# Editing a minibinder against a bacterial FAD-binding protein

The binder covers a mixed surface on a bacterial FAD-binding PCMH-type domain-containing protein: helices bearing leucine and methionine, beside loops bearing tyrosine and aspartate. All structures and binding effects here are computed, not measured, and may be mistaken.

Target: MFYSNASINYVEEDFSMKSPEFSYLKAQTMADVFSALKTHGDAAQLLAGGQSLLAMLNLRMANPSILIDISGLDSLKGIQQNGNVIRIGALTTHHEIDSSHIVKEHIPLLAQAVPYVAHLAIRNKGTIGGSLALGDPAAEYPAVALALNATLIIQSAKGERRVKASEFFISLYRTAVQADEILIGVEFPIAKPNQRFVFSELARRKGDYAMAGMALALSLEGQTIQDVALAFMAMDDKPILAPRAMKALTGQSINSQTISQAQAALDEDLQPAGDLSANAATKKHLSRVLLSRALIQAGATHV

Starting binder, 78 residues: SDDGESPEEVFERLFKIAEKMPEILRHYSIRALEAIKKNPKKEVVKKLKKLADAAEEQGLSAEVIFSVLVMLLRLNQQ

The predicted pose of the binder on its target:
């Protein structure tokens, strides 16, 4: 079952249709959630305060026996430092992340990405958990999570399990979260002084769906790249790393020759099919442009 | 289908509905429709027809339509 961030505004009076028979539970604790999941099994549907799901049930598209509203679970909200990681609760909003001094100081790649997320039509009610659990291949948080090797925290009645971003995104709109589980948060490593971060995306028009985007994290020893993570969005059914480009960069300094070699390697990493925003050839071209710009920026920013 | 409507006709209706959506939800919805269309299950096409009928009759929001499409995509992948 996926985690939805849709908002419920109204329950319309029944004009000529009858509501499906189901129970509604506004959960007060995580124990409430798992008790209901245990009782109702595959017939339970999680709801993050959205009313769009109730409209879908009135269309008789789904037959859950219970809707479990998790929107009131304050334990799933907030941004806090736990040792060497920053934990962000799944119900934390885009606005809260964009306003966070903890994120700005400790997760600069996320801070760079979050302003782009604010352009979604539902962004005022959107959460990081909703974005990650949807797993949209052109979304910003999934690419950032992959580039930072973030840990996704998933909970069931049996307890917590922890999944690295590299294993979390499975296919189009599908993640590691199972029907009896909830994504409750994400942990990001704290940025180190020798790291550089660049997030960038290109859209046809302001506010449009991204044609291409990338998240870069690298560490430097002197002028030499020690580690690099490079994740792309809008290139596949899920966010993907570019391992050949990463290998071409590791152990190198940032210069025109290294950039050219990484771009050539990137051509083998990315096989986009094209979409409404751009065809395959355009997406590959934009990916090379984004990579070059990001590397130049990363090489220039350690003033 | 109960009125002789082919799967292709159902998809054509839904693509037309999606093309009228705001930019972000348009991309989301068309991506979901394309994924289902690659190998649509018969019971999923029936539900897509109900969605198209409701969207045309009731004026469903783009958010609702997209949420249903994601649900149907996941059902189609089982």
């Amino acid at each position: 079952m996926f985690y939805s961030n849709a908002s419920i505004n109204y329950v319309e009076e029944d004009f000529s249709m009858k509501s499906p028979e189901f129970s509604y539970l506004k959960a007060q604790t995580m124990a409430d959630v798992f008790s209901a999941l245990k009782t109702h099994g595959d017939a339970a549907q999680l709801l993050a305060g959205g009313q769009s799901l109730l409209a879908m049930l009135n269309l008789r598209m789904a037959n859950p026996s219970i809707l479990i509203d998790i929107s009131g679970l304050d334990s799933l909200k907030g941004i806090q430092q736990n040792g060497n990681v920053i934990r962000i609760g799944a119900l934390t909003t885009h606005h809260e992340i964009d306003s966070s001094h903890i994120v700005k100081e400790h997760i600069p790649l996320l801070a760079q990405a979050v302003p782009y997320v604010a352009h979604l039509a539902i962004r005022n009610k959107g959460t990081i958990g909703g974005s990650l659990a949807l797993g949209d291949p052109a979304a910003e948080y999934p690419a950032v999570a992959l580039a930072l090797n973030a840990t996704l925290i998933i909970q069931s009645a049996k307890g917590e399990r922890r999944v690295k971003a590299s294993e979390f995104f499975i296919s189009l709109y599908r993640t590691a979260v199972q029907a009896d589980e909830i994504l409750i948060g994400v942990e990001f490593p704290i940025a180190k002084p020798n790291q550089r971060f660049v997030f960038s995306e290109l859209a046809r028009r302001k506010g449009d769906y991204a044609m291409a985007g990338m998240a870069l994290a690298l560490s430097l020893e002197g002028q030499t790249i020690q580690d690099v993570a490079l994740a792309f969005m809008a290139m596949d059914d899920k966010p993907i790393l570019a391992p050949r480009a990463m290998k071409a960069l590791t152990g190198q300094s940032i210069n025109s020759q290294t950039i050219s070699q990484a771009q050539a390697a990137l051509d083998e990493d990315l096989q986009p099919a094209g979409d409404l925003s751009a065809n395959a050839a355009t997406k590959k071209h934009l990916s090379r442009v984004l990579l070059s710009r990001a590397l130049i920026q990363a090489g220039a920013t350690h003033v | 289908s109960d009125d002789g409507e082919s799967p292709e006709e159902v998809f054509e209706r839904l693509f037309k509905i999606a093309e009228k959506m705001p930019e972000i939800l348009r991309h989301y919805s068309i991506r979901a429709l394309e994924a289902i269309k690659k190998n649509p299950k018969k019971e999923v096409v029936k539900k897509l027809k109900k969605l198209a009928d409701a969207a045309e009759e009731q004026g469903l929001s783009a958010e609702v339509i997209f949420s249903v499409l994601v649900m149907l995509l996941r059902l189609n992948q089982q």

Each mutant is made from, and compared with, the best design so far. Residues belong to the binder unless marked as the target's.

## The target's tyrosine loops and their surroundings

What does Y28W do to a helix 2 residue that hydrogen-bonds to target D136 and rests against target Y209?

Prediction: The mutant comes out far ahead, and the edit is kept. Tryptophan preserves both contacts and reaches target L134 as the binder shifts. Its larger ring probably buries more nonpolar surface.

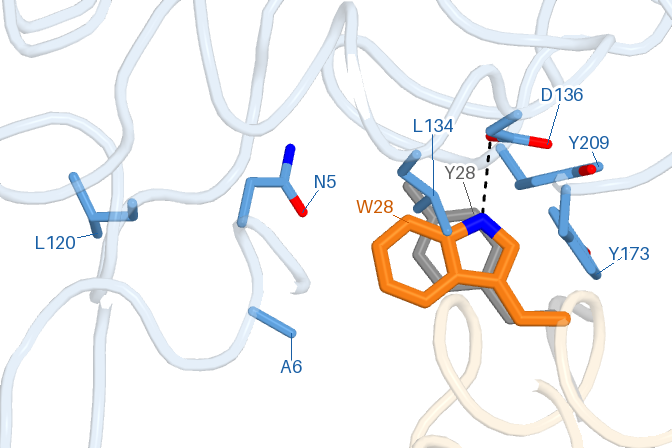
Y28W near target L134, D136, Y173 and Y209, with the old side chain gray, the new one orange and target residues blue. In every panel, a dashed line is a polar contact in that particular model; the text goes by what most predictions agree on, which may be fewer bonds.

Q77 grazes target S171, L172 and R174, while Q78 has no lasting contact. What follows from Q77R with Q78S?

Prediction: The pair ranks lower and is dropped. R77 hydrogen-bonds to the backbone of target L172, but the binder moves and R31 trades its bonds to target D236 and D237 for a salt bridge to target D275. That rearrangement may cost more than it returns.

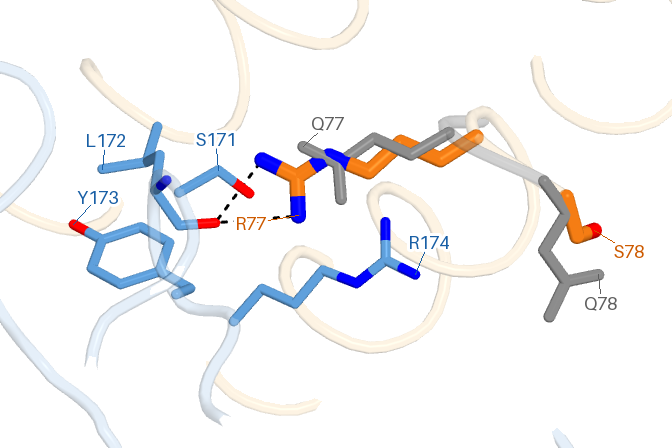
Q77R and Q78S beside target S171, L172, Y173 and R174.

How do Q58I and V70S fare, when Q58 has no regular partner and V70 lies against target Y173?

Prediction: They fall far behind and are discarded. The binder cannot be placed reliably. Putting a small polar serine against an aromatic ring is a plausible cause, though neither edit is tested alone.

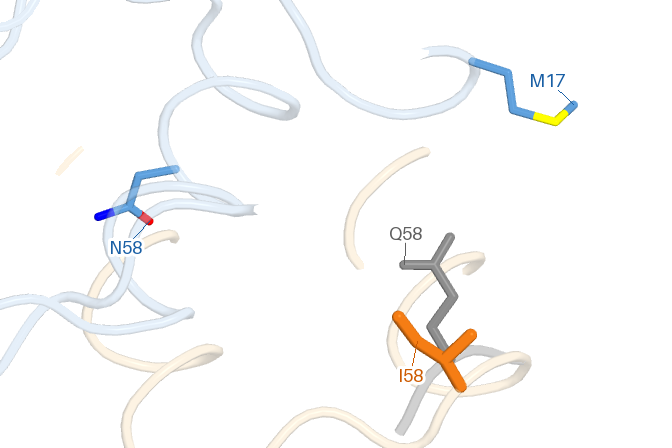
Q58I with target M17 and N58.

What about Q77R alone, where glutamine skims the target loop around L172?

Prediction: The modelled interaction gets much weaker, so glutamine stays. Arginine bonds to the backbone of target L172 and meets target R174, but the binder shifts, separating W28 from target L134 and I30 from target L276. The local gain seems to come at helix 2's expense.

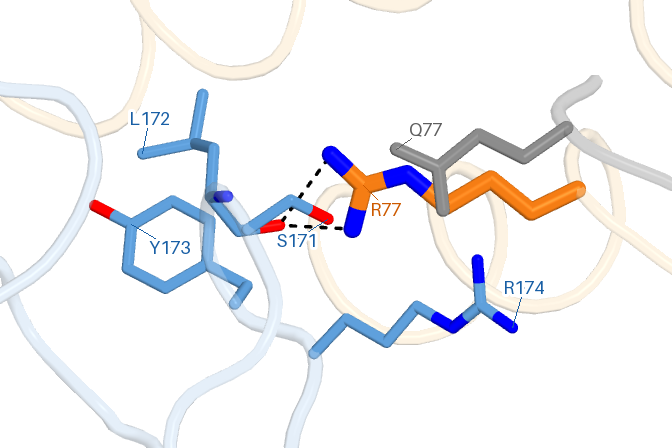
Q77R beside target S171, L172, Y173 and R174.

E23 sits against target D208 and Y209, and W28 against target L134, D136 and Y209. What happens with E23D and W28K?

Prediction: The pair is expected to enhance affinity, and both edits carry forward. K28 forms a salt bridge with target D136 while still touching target Y209. D23 and H27 gain hydrogen bonds to the backbones of target Y209 and S277, respectively. Charge pairing may explain the gain, but this mutant cannot separate the edits.

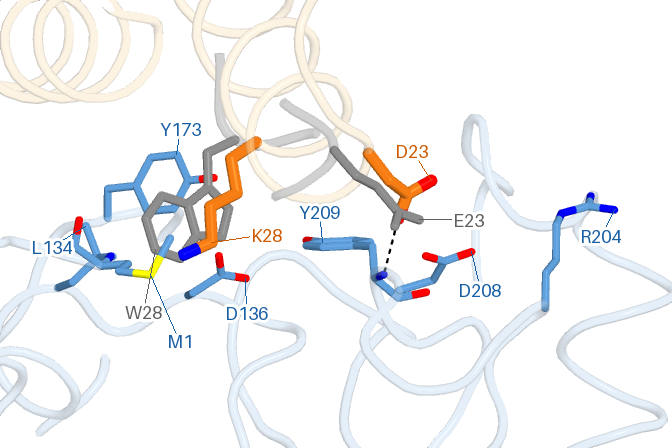
W28K and E23D among target D136, Y173, D208 and Y209.

Q58 brushes target L59, and R74 hydrogen-bonds to the backbones of target A133 and Y173. Where do Q58G and R74M lead?

Prediction: This mutant ranks far lower and is set aside. M74 holds no stable contact, and K28 loses its backbone bond to target Y173. Methionine cannot donate arginine's hydrogen bonds, a likely cause, although glycine could also loosen helix 3.

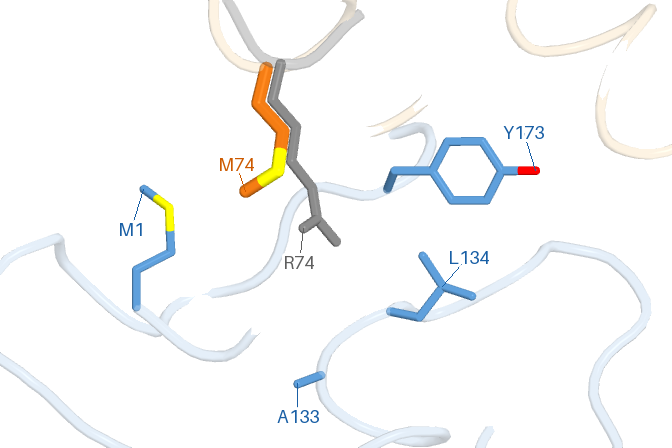
R74M near target A133, L134 and Y173.

What if D23W and K28L replace the residues that bond to the backbone of target Y209 and pair with target D136?

Prediction: Affinity is expected to drop, so neither is kept. W23 only skims target D208, L28 meets target D136 without a salt bridge, and H27 parts from target S277. These polar partners appear poorly served by the nonpolar pair.

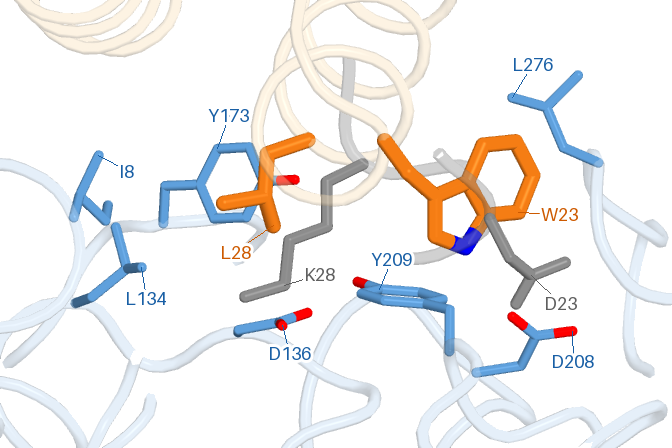
K28L and D23W among target D136, Y173, D208 and Y209.

## The rim of the interface

Does Q78S matter, at a terminal residue with no lasting target contact?

Prediction: The ranking is about level, and Q78 stays. Serine finds no partner either, which probably explains the indifference.

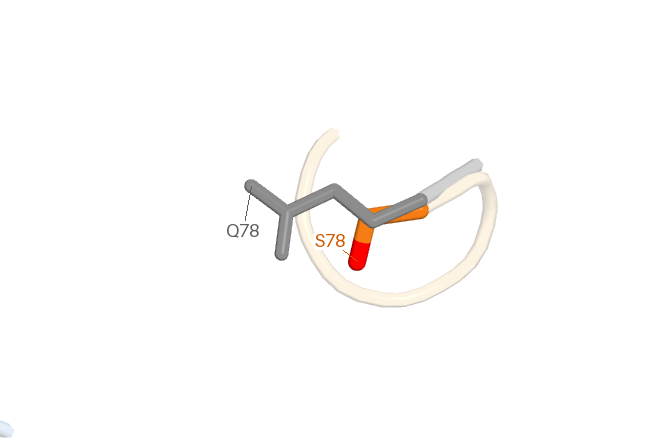
Q78S, with no target residue close enough to draw.

L60, in a binder loop, lightly touches target L59. What does L60V change?

Prediction: The modelled interaction is essentially unchanged, and L60 remains. The shorter valine loses that touch, suggesting it contributes little.

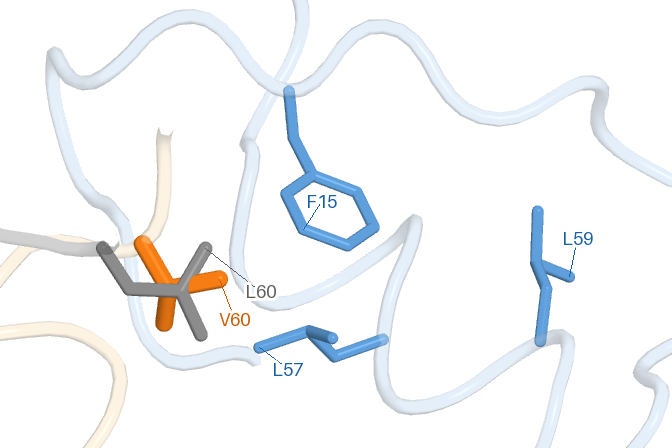
L60V near target F15, L57 and L59.

R31 touches target L172 and bonds to the backbone of target D236, E34 has no steady partner, and Q77 grazes the target's L172 loop. How do R31P, E34K and Q77R fare together?

Prediction: The trio comes out ahead and becomes the best design so far. P31 only brushes target L172, K34 stays unengaged, and R77 bonds to the backbone of target L172 and leans on target R174. R77 makes those same contacts when it fares badly alone, so they do not explain the gain. Perhaps replacing R31 lets the binder accommodate them, but no single edit can take the credit.

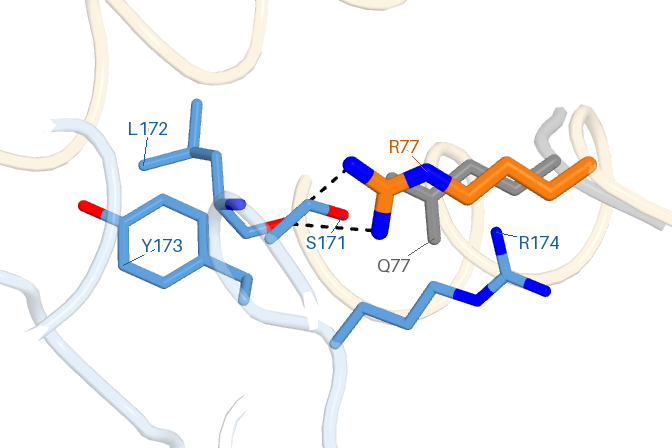
Q77R alongside target S171, L172, Y173 and R174.

## The target's nonpolar helical patch

L51 makes glancing contact with target L59 and M61, and L72 with target M56. What comes of L51Q with L72E?

Prediction: A large loss of affinity is expected, and both leucines stay. No dependable binding position emerges. Their light contacts hardly explain this, though polar replacements might disturb the binder's own helix packing.

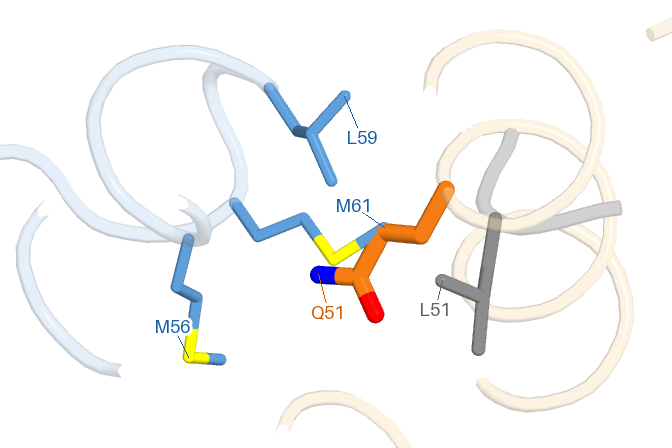
L51Q, laid onto the earlier design's pose, near target M56, L59 and M61.

V68 and L72 brush target M56, while R74 bonds to the backbones of target A133 and Y173. What do V68E, L72F and R74W do?

Prediction: The modelled interaction gets far weaker, and the edits are dropped. E68 meets target L59, F72 has no stable partner, W74 merely grazes target Y3, and M71 leaves target M56. Both the lost arginine bonds and a charge beside leucine could contribute.

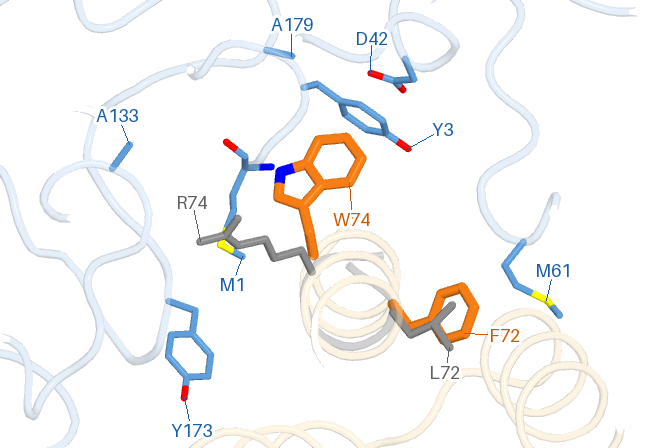
R74W and L72F with target Y3, M61, A133 and Y173.

A54 touches target L59, F66 nestles against target L134 and Y173, and M71 covers target L53 and M56. What is the effect of A54E, F66N and M71Q?

Prediction: The mutant lands far behind and is not kept. In a shifted pose, E54 gains a salt bridge to target R60, but N66 and Q71 lose the nonpolar contacts. That loss probably outweighs the new charge pair.

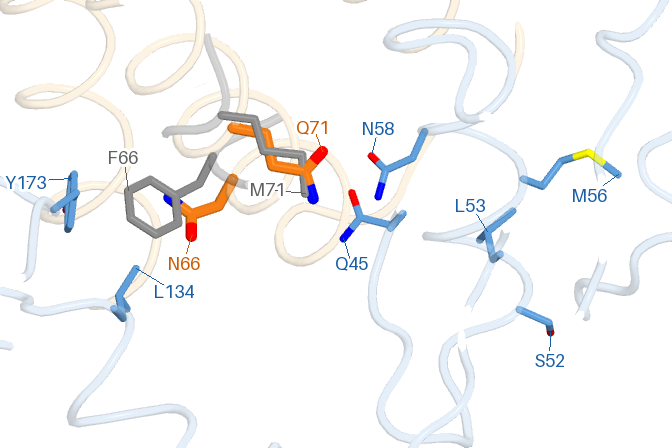
M71Q and F66N with target L53, M56, L134 and Y173.

## Beside target D208

D23 lies near the like charge of target D208 and bonds to the backbone of target Y209. What does the reversal D23E do?

Prediction: It ranks about the same, so D23 stays. Glutamate makes the same contacts, suggesting that length matters little here and that W28K drives the earlier paired gain, although the background now differs.

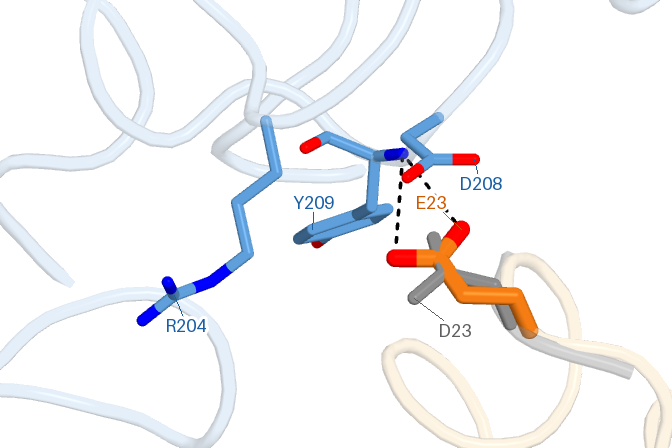
D23E near target R204, D208 and Y209.

## The whole interface

The best design overall carries E23D, W28K (Y28K relative to the start), R31P, E34K and Q77R, and comes out far ahead of the starting binder in the prediction.

Final binder: SDDGESPEEVFERLFKIAEKMPDILRHKSIPALKAIKKNPKKEVVKKLKKLADAAEEQGLSAEVIFSVLVMLLRLNRQ

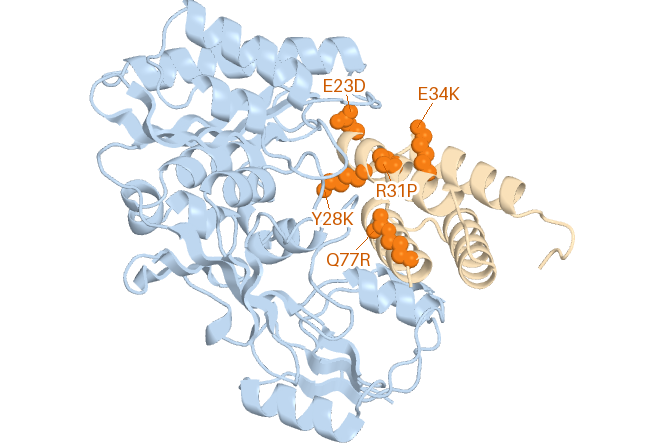
The final complex, with the target pale blue, the binder pale orange and side chains that differ from the start as orange spheres.

On helix 2, the predictions favor lysine at 28 facing target D136, with I24 and H27 against target Y209. Either acidic residue serves at 23. On helix 4, they favor nonpolar F66 and V70 against target L134 and Y173, M71 against target L53 and M56, and arginine at 74 donating hydrogen bonds to the target backbone. Arginine at 77 is favored only in company with P31 and K34, while the edits tried at 60 and 78 matter little alone.

The cautions rest on combined edits: the predictions disfavor polar replacements for nonpolar residues at 51, 66, 68, 70, 71 and 72, and nonpolar replacements for D23 and K28 together or for R74.